# Reading nanobody mutations at a carrier domain surface

The nanobody in this series covered a mostly helical surface, where exposed hydrophobic side chains lay among charged ones. That surface belongs to the carrier domain of enterobactin synthase component B from Shigella flexneri. All structures and outcomes here were computed, and none was confirmed by experiment.

Target sequence: APIPASKAALREVILPLLDESDEPFDDDNLIDYGLDSVRMMALAARWRKVHGDIDFVMLAKNPTIDAWWKLLSREV

Starting nanobody: EVQLVESGGGLVQPGRSLTLSCAASGFTISGYYLGWYRQAPGKQRELVAAILDELTDYADSVKGRFTISRDNAKNSIYLQMNSLRPEDTALYYCAAFSLRTKLDYWGQGTQVTVSS

The two are predicted to dock like this:
């Protein structure tokens, strides 16, 4: 599927994109862990195919696993 | 006093082209996420095209027909709209987002109407 099926699956997608060796908590700011704008824009484009309202701004305003899972787990 | 001012909208026939312009003042557009959004009556506002540095992103419905660009020297953003269709009819907004401050800025919009 083009979007993660669980918060754990979301974490699996995000972790390889980070610069830090320490894993973030679900409420940690992913930008502080090295997630860059290039990757956020790519994620937004991918996830918009399922949730049409998702864009870079929506992800960038609250860049956390918790916030993104809340967006991704909404009913289609 | 950040401002984004769109221009170039109008009434056109299907299959024709338009270029939208967005002049920014009060900030320098380089480094910002810049986008064109549209909203048709009764619908949610949707992303049409975005640019950040070298990256572009397009709604599936406009890929191959629309092109976003910017001119840093003129502090302006553009949307080239080719092969226009009636479903492209909407109010088009220019937007900018600062990753640093988390603030977004919006223009007033320019109407594009595609009708026979």
């Amino acid at each position: 599927a083009p979007i993660p099926a669980s918060k754990a699956a979301l974490r699996e997608v995000i972790l390889p994109l980070l610069d830090e060796s320490d894993e973030p908590f679900d409420d940690d700011n992913l930008i502080d862990y090295g997630l860059d704008s290039v990757r956020m824009m790519a994620l937004a484009a991918r996830w918009r195919k399922v949730h049409g309202d998702i864009d870079f701004v929506m992800l960038a305003k609250n860049p956390t696993i918790d916030a993104w899972w809340k967006l991704l787990s909404r009913e289609v | 006093e950040v401002q984004l001012v769109e221009s170039g909208g109008g009434l056109v026939q299907p299959g024709r082209s338009l270029t939208l312009s967005c002049a920014a003042s009060g900030f320098t557009i380089s480094g910002y996420y810049l986008g064109w959004y549209r909203q048709a009556p009764g619908k949610q506002r949707e992303l049409v095209a975005a640019i950040l540095d070298e990256l572009t992103d397009y709604a599936d419905s406009v890929k191959g027909r629309f092109t976003i660009s910017r001119d840093n020297a003129k502090n302006s953003i553009y949307l080239q709209m080719n092969s226009l269709r009636p479903e492209d009819t909407a109010l088009y907004y220019c937007a900018a987002f600062s990753l640093r401050t988390k603030l977004d800025y919006w223009g007033q919009g320019t109407q594009v109407t595609v009708s026979s």

Numbering runs sequentially along each chain, without an antibody scheme. Target residues are always labelled as such, and all others belong to the nanobody. Each variant was built on and compared with the incumbent, the best design up to that point.

## Variant 1: F97Y

F97Y in CDR3 left predicted binding about the same. Tyrosine kept phenylalanine's packing against target V57, A60 and K61 but lost target F56, and K102 lost its hydrogen bond to the backbone of target A60. The starting design remained the incumbent.

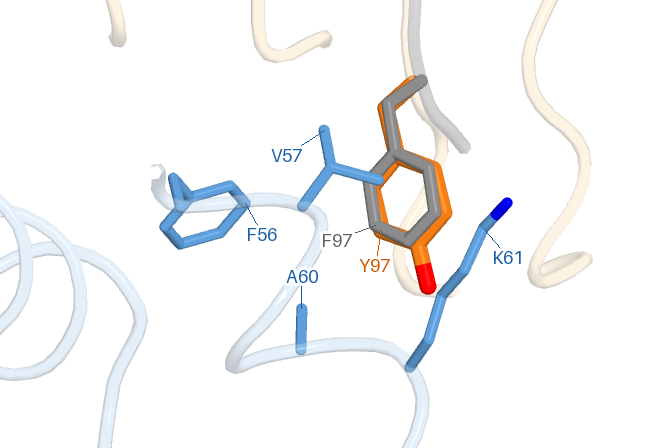
F97Y beside target F56, V57, A60 and K61, with the old side chain gray, the new one orange and target residues blue. The close-ups each come from a single predicted structure, whose polar contacts are dashed; some don't hold up in repeat predictions, and the text doesn't count them.

## Variant 2: Y33I, L55R, D104Q

Combining Y33I in CDR1, L55R in CDR2 and D104Q in CDR3 underperformed in silico. Position 33 exchanged target V57 for target S37, position 55 lost target M41, and neutral glutamine gave up the salt bridge to target K61. No single mutation could be blamed, and the set was dropped.

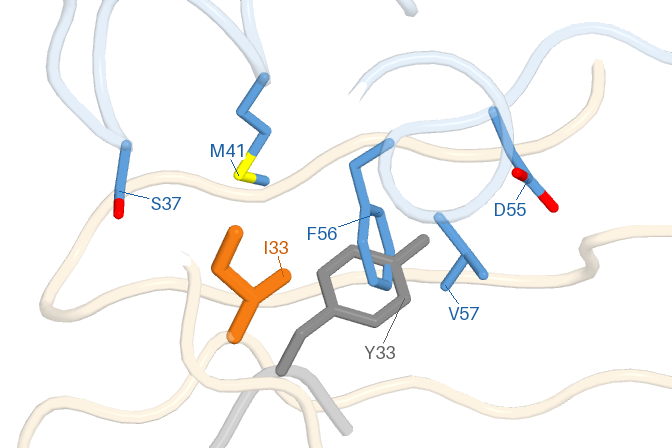
Y33I with target S37, M41, D55, F56 and V57.

## Variant 3: D104I

D104I in CDR3 was predicted to bind better and was carried forward. Aspartate had formed a salt bridge with target K61, whereas isoleucine rested against target V57. Covering that hydrophobic side chain was probably worth more than an ion pair competing with water.

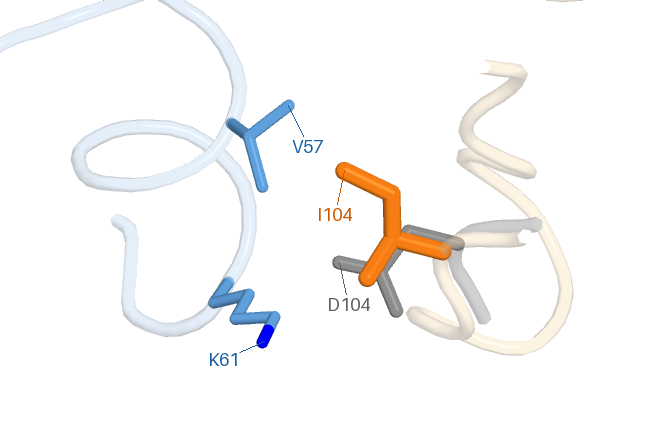
D104I with target V57 and K61.

## Variant 4: Y32N

The CDR1 mutation Y32N was computed to be neutral and was not kept. Neither side chain touched the target consistently, and the accompanying loss of contact between L52 and target M41 carried no evident cost.

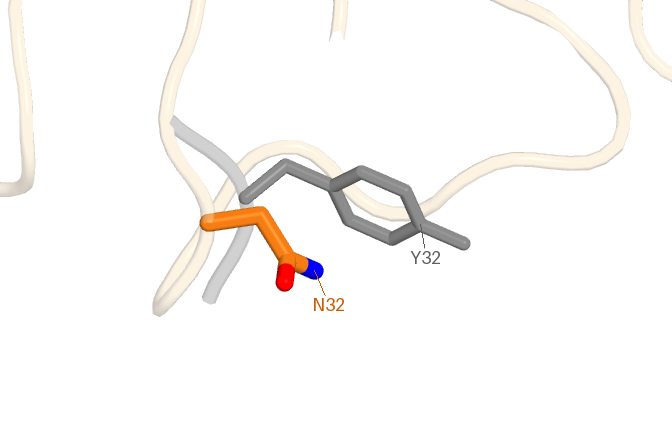
Y32N, with no target residue near enough to draw.

## Variant 5: L52V, L99M, I104D

L52V in CDR2, with L99M and I104D in CDR3, was predicted to bind worse. The shorter valine kept target M41 but lost target F56, which position 99 touched both before and after. Aspartate traded target V57 for the salt bridge to target K61. Reversing the earlier gain plausibly contributed, although it was not isolated here. The incumbent stayed.

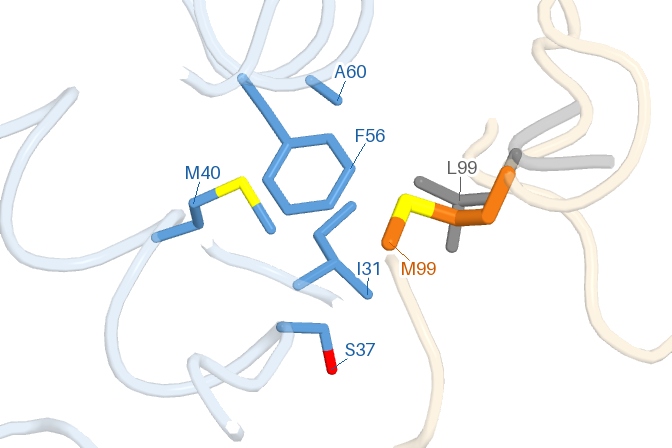
L99M with target I31, S37, M40, F56 and A60.

## Variant 6: Y32N, L52V, L99M

Together, Y32N, L52V and L99M outperformed the incumbent in silico and replaced it. V52 lay against target S37, V38 and M41, and M99 against target I31, D36 and S37, both positions having left target F56. N32 grazed target S37, which gained a hydrogen bond from the G31 backbone.

The loops appeared to settle jointly around this serine. Since Y32N alone had been neutral, and the other two had been tried only alongside I104D, the credit belonged to the combination.

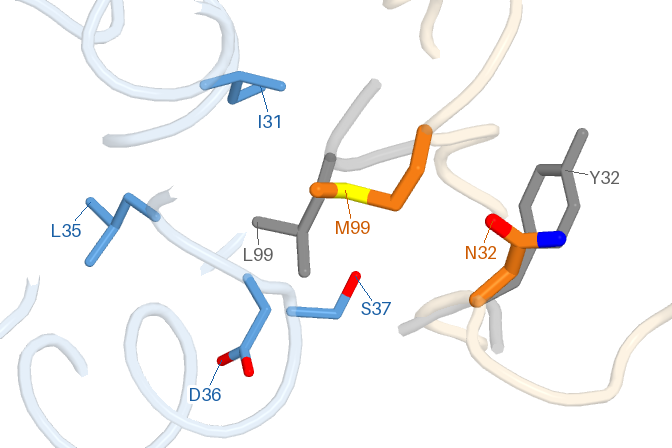
L99M and Y32N with target I31, L35, D36 and S37, the old binder overlaid on the new pose.

## Variant 7: N32L

N32L in CDR1 was computed to be unfavorable, so asparagine stayed. Its light contact with target S37 disappeared, as did the G31 backbone hydrogen bond to that serine. In this background, asparagine may have helped by positioning the neighboring backbone.

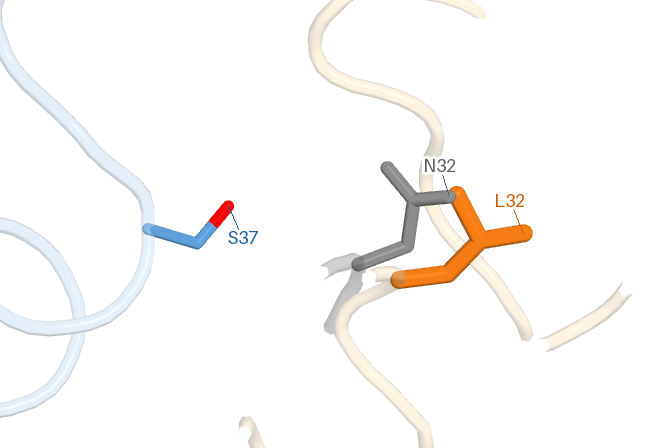
N32L with target S37.

## Variant 8: E54D

E54D in CDR2 made no appreciable difference in silico and was set aside. It preserved the negative charge at a position lacking stable target contacts, although neighboring L55 lost its packing against target V38.

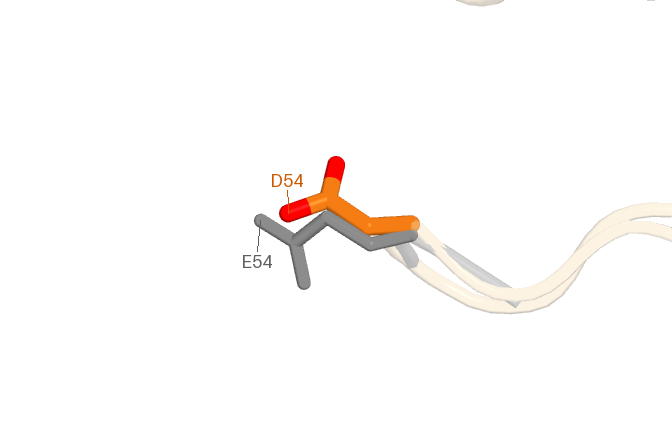
E54D, with no target residue close enough to show.

## Variant 9: I104R

I104R in CDR3 was predicted to destabilize the complex severely. Isoleucine had by now been lying against target V57, A60 and K61. Arginine retained only the valine contact and brought a positive charge near target K61. Repulsion and lost packing probably both mattered, and I104 stayed.

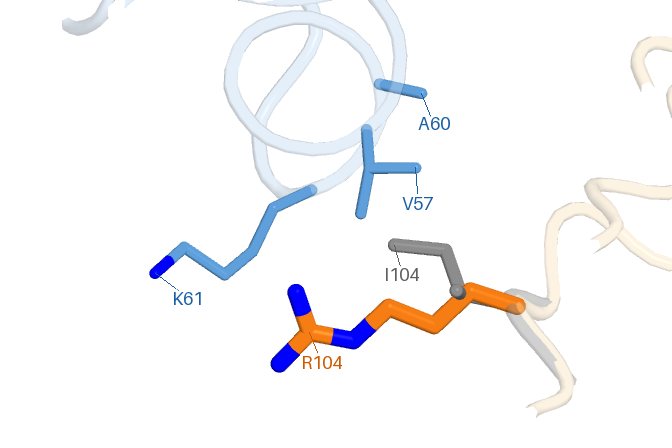
I104R with target V57, A60 and K61.

## Variant 10: M99W

With M99W in CDR3, the nanobody underperformed in silico. Tryptophan kept methionine's partners, target I31, D36 and S37, and added target L35 and M40, so the contacts alone did not explain the decline. The flexible methionine, which was retained, may have fitted more comfortably than a rigid ring.

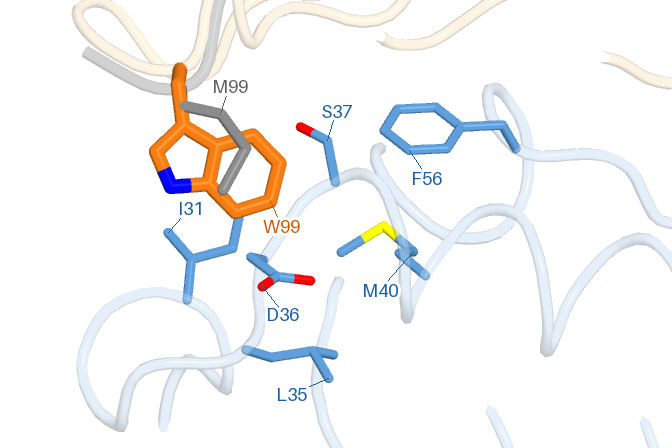
M99W with target I31, L35, D36, S37, M40 and F56.

## Variant 11: V52Y, L55Y, I104W

V52Y and L55Y in CDR2, plus I104W in CDR3, were predicted to bind far worse and were discarded. The original CDR2 side chains had both covered target V38 and M41, and I104 the patch around target V57. The variant could not be placed reliably, so crowding by the larger aromatic rings remained a conjecture.

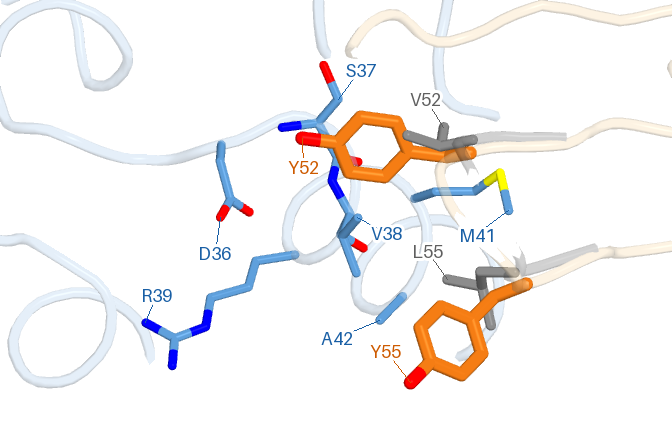
V52Y and L55Y overlaid on the earlier design's pose, with target D36, S37, V38, R39, M41 and A42.

## Variant 12: Y33I

Y33I in CDR1 was predicted to stabilize the complex and entered the incumbent. Isoleucine kept tyrosine's contacts with target M41 and F56 and added target S37. Although L55 lost target V38, the nanobody's Y37, L47 and A50 all closed against target F56. Removing the tyrosine ring probably let that phenylalanine nestle more deeply.

The same mutation had appeared in variant 2, a reminder that an unfavorable combination can contain a change that helps in another background.

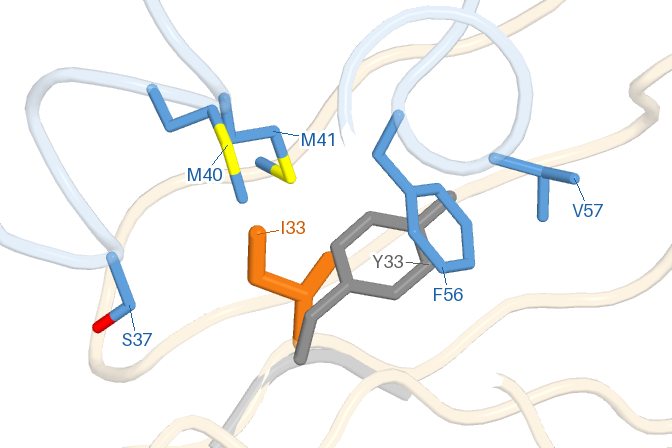
Y33I with target S37, M40, M41, F56 and V57.

## Variant 13: I33L

I33L performed on a par with the incumbent in silico. Leucine likewise touched target S37, M41 and F56, though L47 lost target F56. The position seemed to accept either aliphatic shape, and isoleucine stayed.

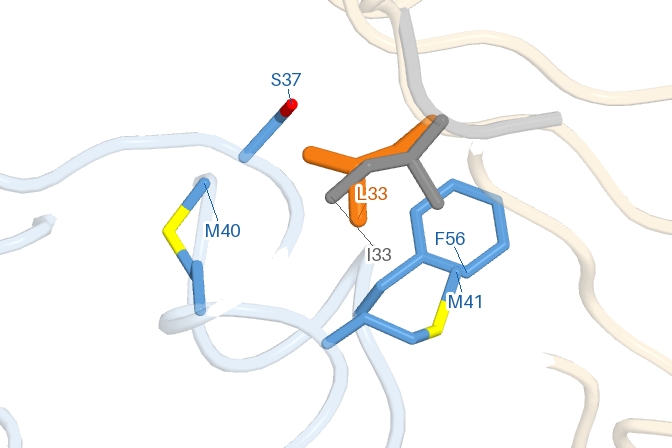
I33L with target S37, M40, M41 and F56.

## Variant 14: A59E

Predicted binding was essentially unchanged by A59E in CDR2, which was not adopted. Like alanine, glutamate only brushed target R48. Placing an opposite charge nearby did not produce a salt bridge.

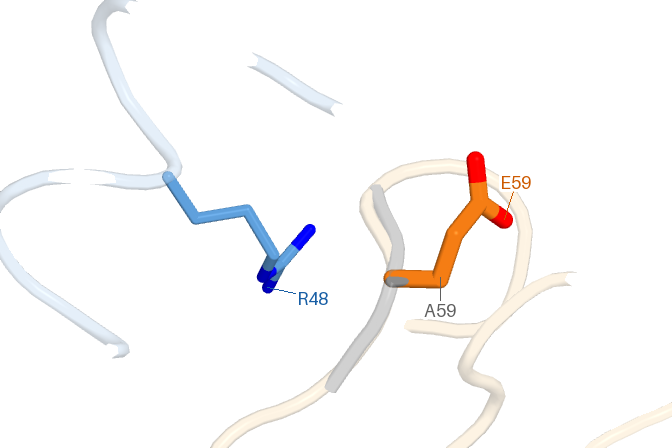
A59E with target R48.

## Variant 15: G35M

G35M in CDR1 was computed to be strongly unfavorable. Glycine had scarcely reached target F56, whereas methionine pressed against target F56 and V57. Meanwhile Y37, L47 and A50 all lost target F56, suggesting that the new side chain filled space the ring needed. Glycine was kept.

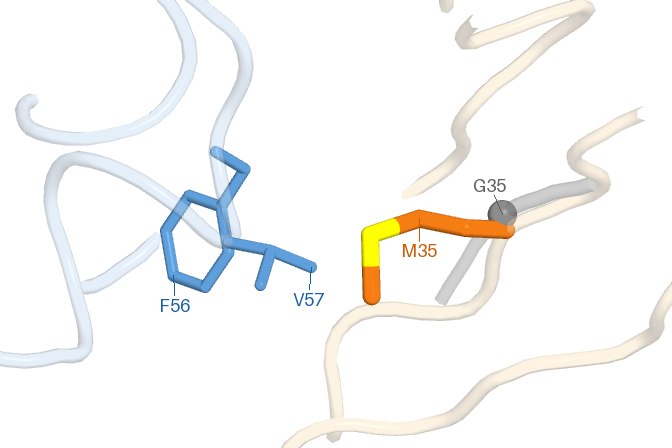
G35M with target F56 and V57.

## Variant 16: L55G, K102L, I104D

L55G in CDR2, joined by K102L and I104D in CDR3, underperformed by a wide margin in silico and was dropped. It removed side chains that had covered target M41 and A42, formed a salt bridge with target D32, and packed around target V57, respectively. No dependable binding arrangement emerged, and the individual effects could not be separated.

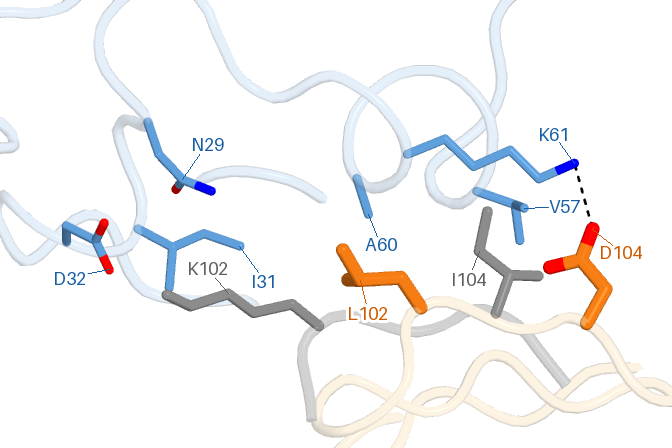
I104D and K102L with target N29, I31, D32, V57, A60 and K61.

## Variant 17: I33F, A50L, A96Y

I33F, A50L and A96Y, one in each CDR, were predicted to destabilize the complex greatly. All enlarged residues that had bordered target F56, so they may have overfilled the space around it. The modelled placement was too uncertain to confirm this, and the incumbent stood.

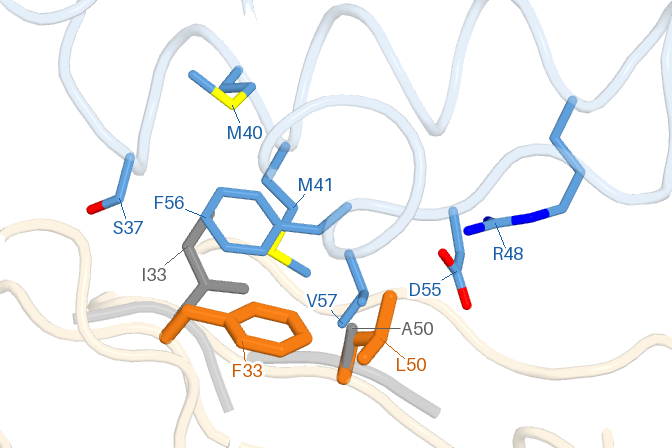
I33F and A50L with target S37, M40, M41, R48, D55, F56 and V57.

## Variant 18: G35L

The CDR1 variant G35L was predicted to bind far worse and was rejected. Leucine only skimmed target F56 and V57, while Y37 and L47 lost target F56 and G31 lost its hydrogen bond to target S37. As with methionine, added bulk here apparently disturbed the surrounding fit.

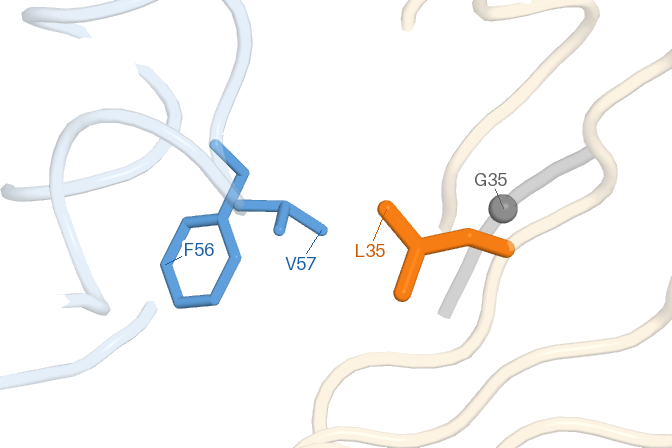
G35L with target F56 and V57.

## The resulting design and the target's preferences

The best design was variant 12, carrying Y32N, Y33I, L52V, L99M and D104I. It was predicted to bind far better than the start, with a confidently modelled interface.

Final nanobody: EVQLVESGGGLVQPGRSLTLSCAASGFTISGNILGWYRQAPGKQRELVAAIVDELTDYADSVKGRFTISRDNAKNSIYLQMNSLRPEDTALYYCAAFSMRTKLIYWGQGTQVTVSS

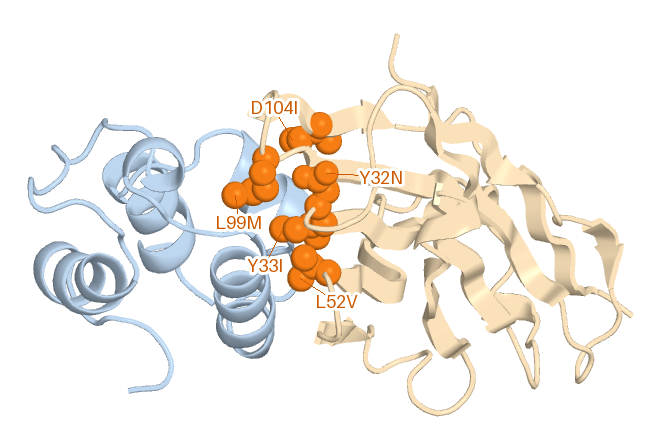
The whole final complex, with the target pale blue, the binder pale orange and side chains that differ from the start as orange spheres.

The predictions favored a roomy hydrophobic cradle for target F56: isoleucine or leucine at 33, glycine at 35, and a lining of Y37, L47, A50 and F97. They also favored isoleucine at 104, against target V57, A60 and K61. Around target S37, they preferred the combination of polar N32, compact V52 and flexible M99, accompanied by the G31 backbone hydrogen bond. Salt bridges from D57 to target R48 and from K102 to target D32 flanked this modelled core, though neither was tested alone.

The changes to avoid, by these predictions, were bulk at 35, charge at 104 (especially arginine near target K61), leucine at 32, tryptophan at 99, and enlarging several interface residues at once. Overall, they favored moderately sized nonpolar side chains that left room for the target's own.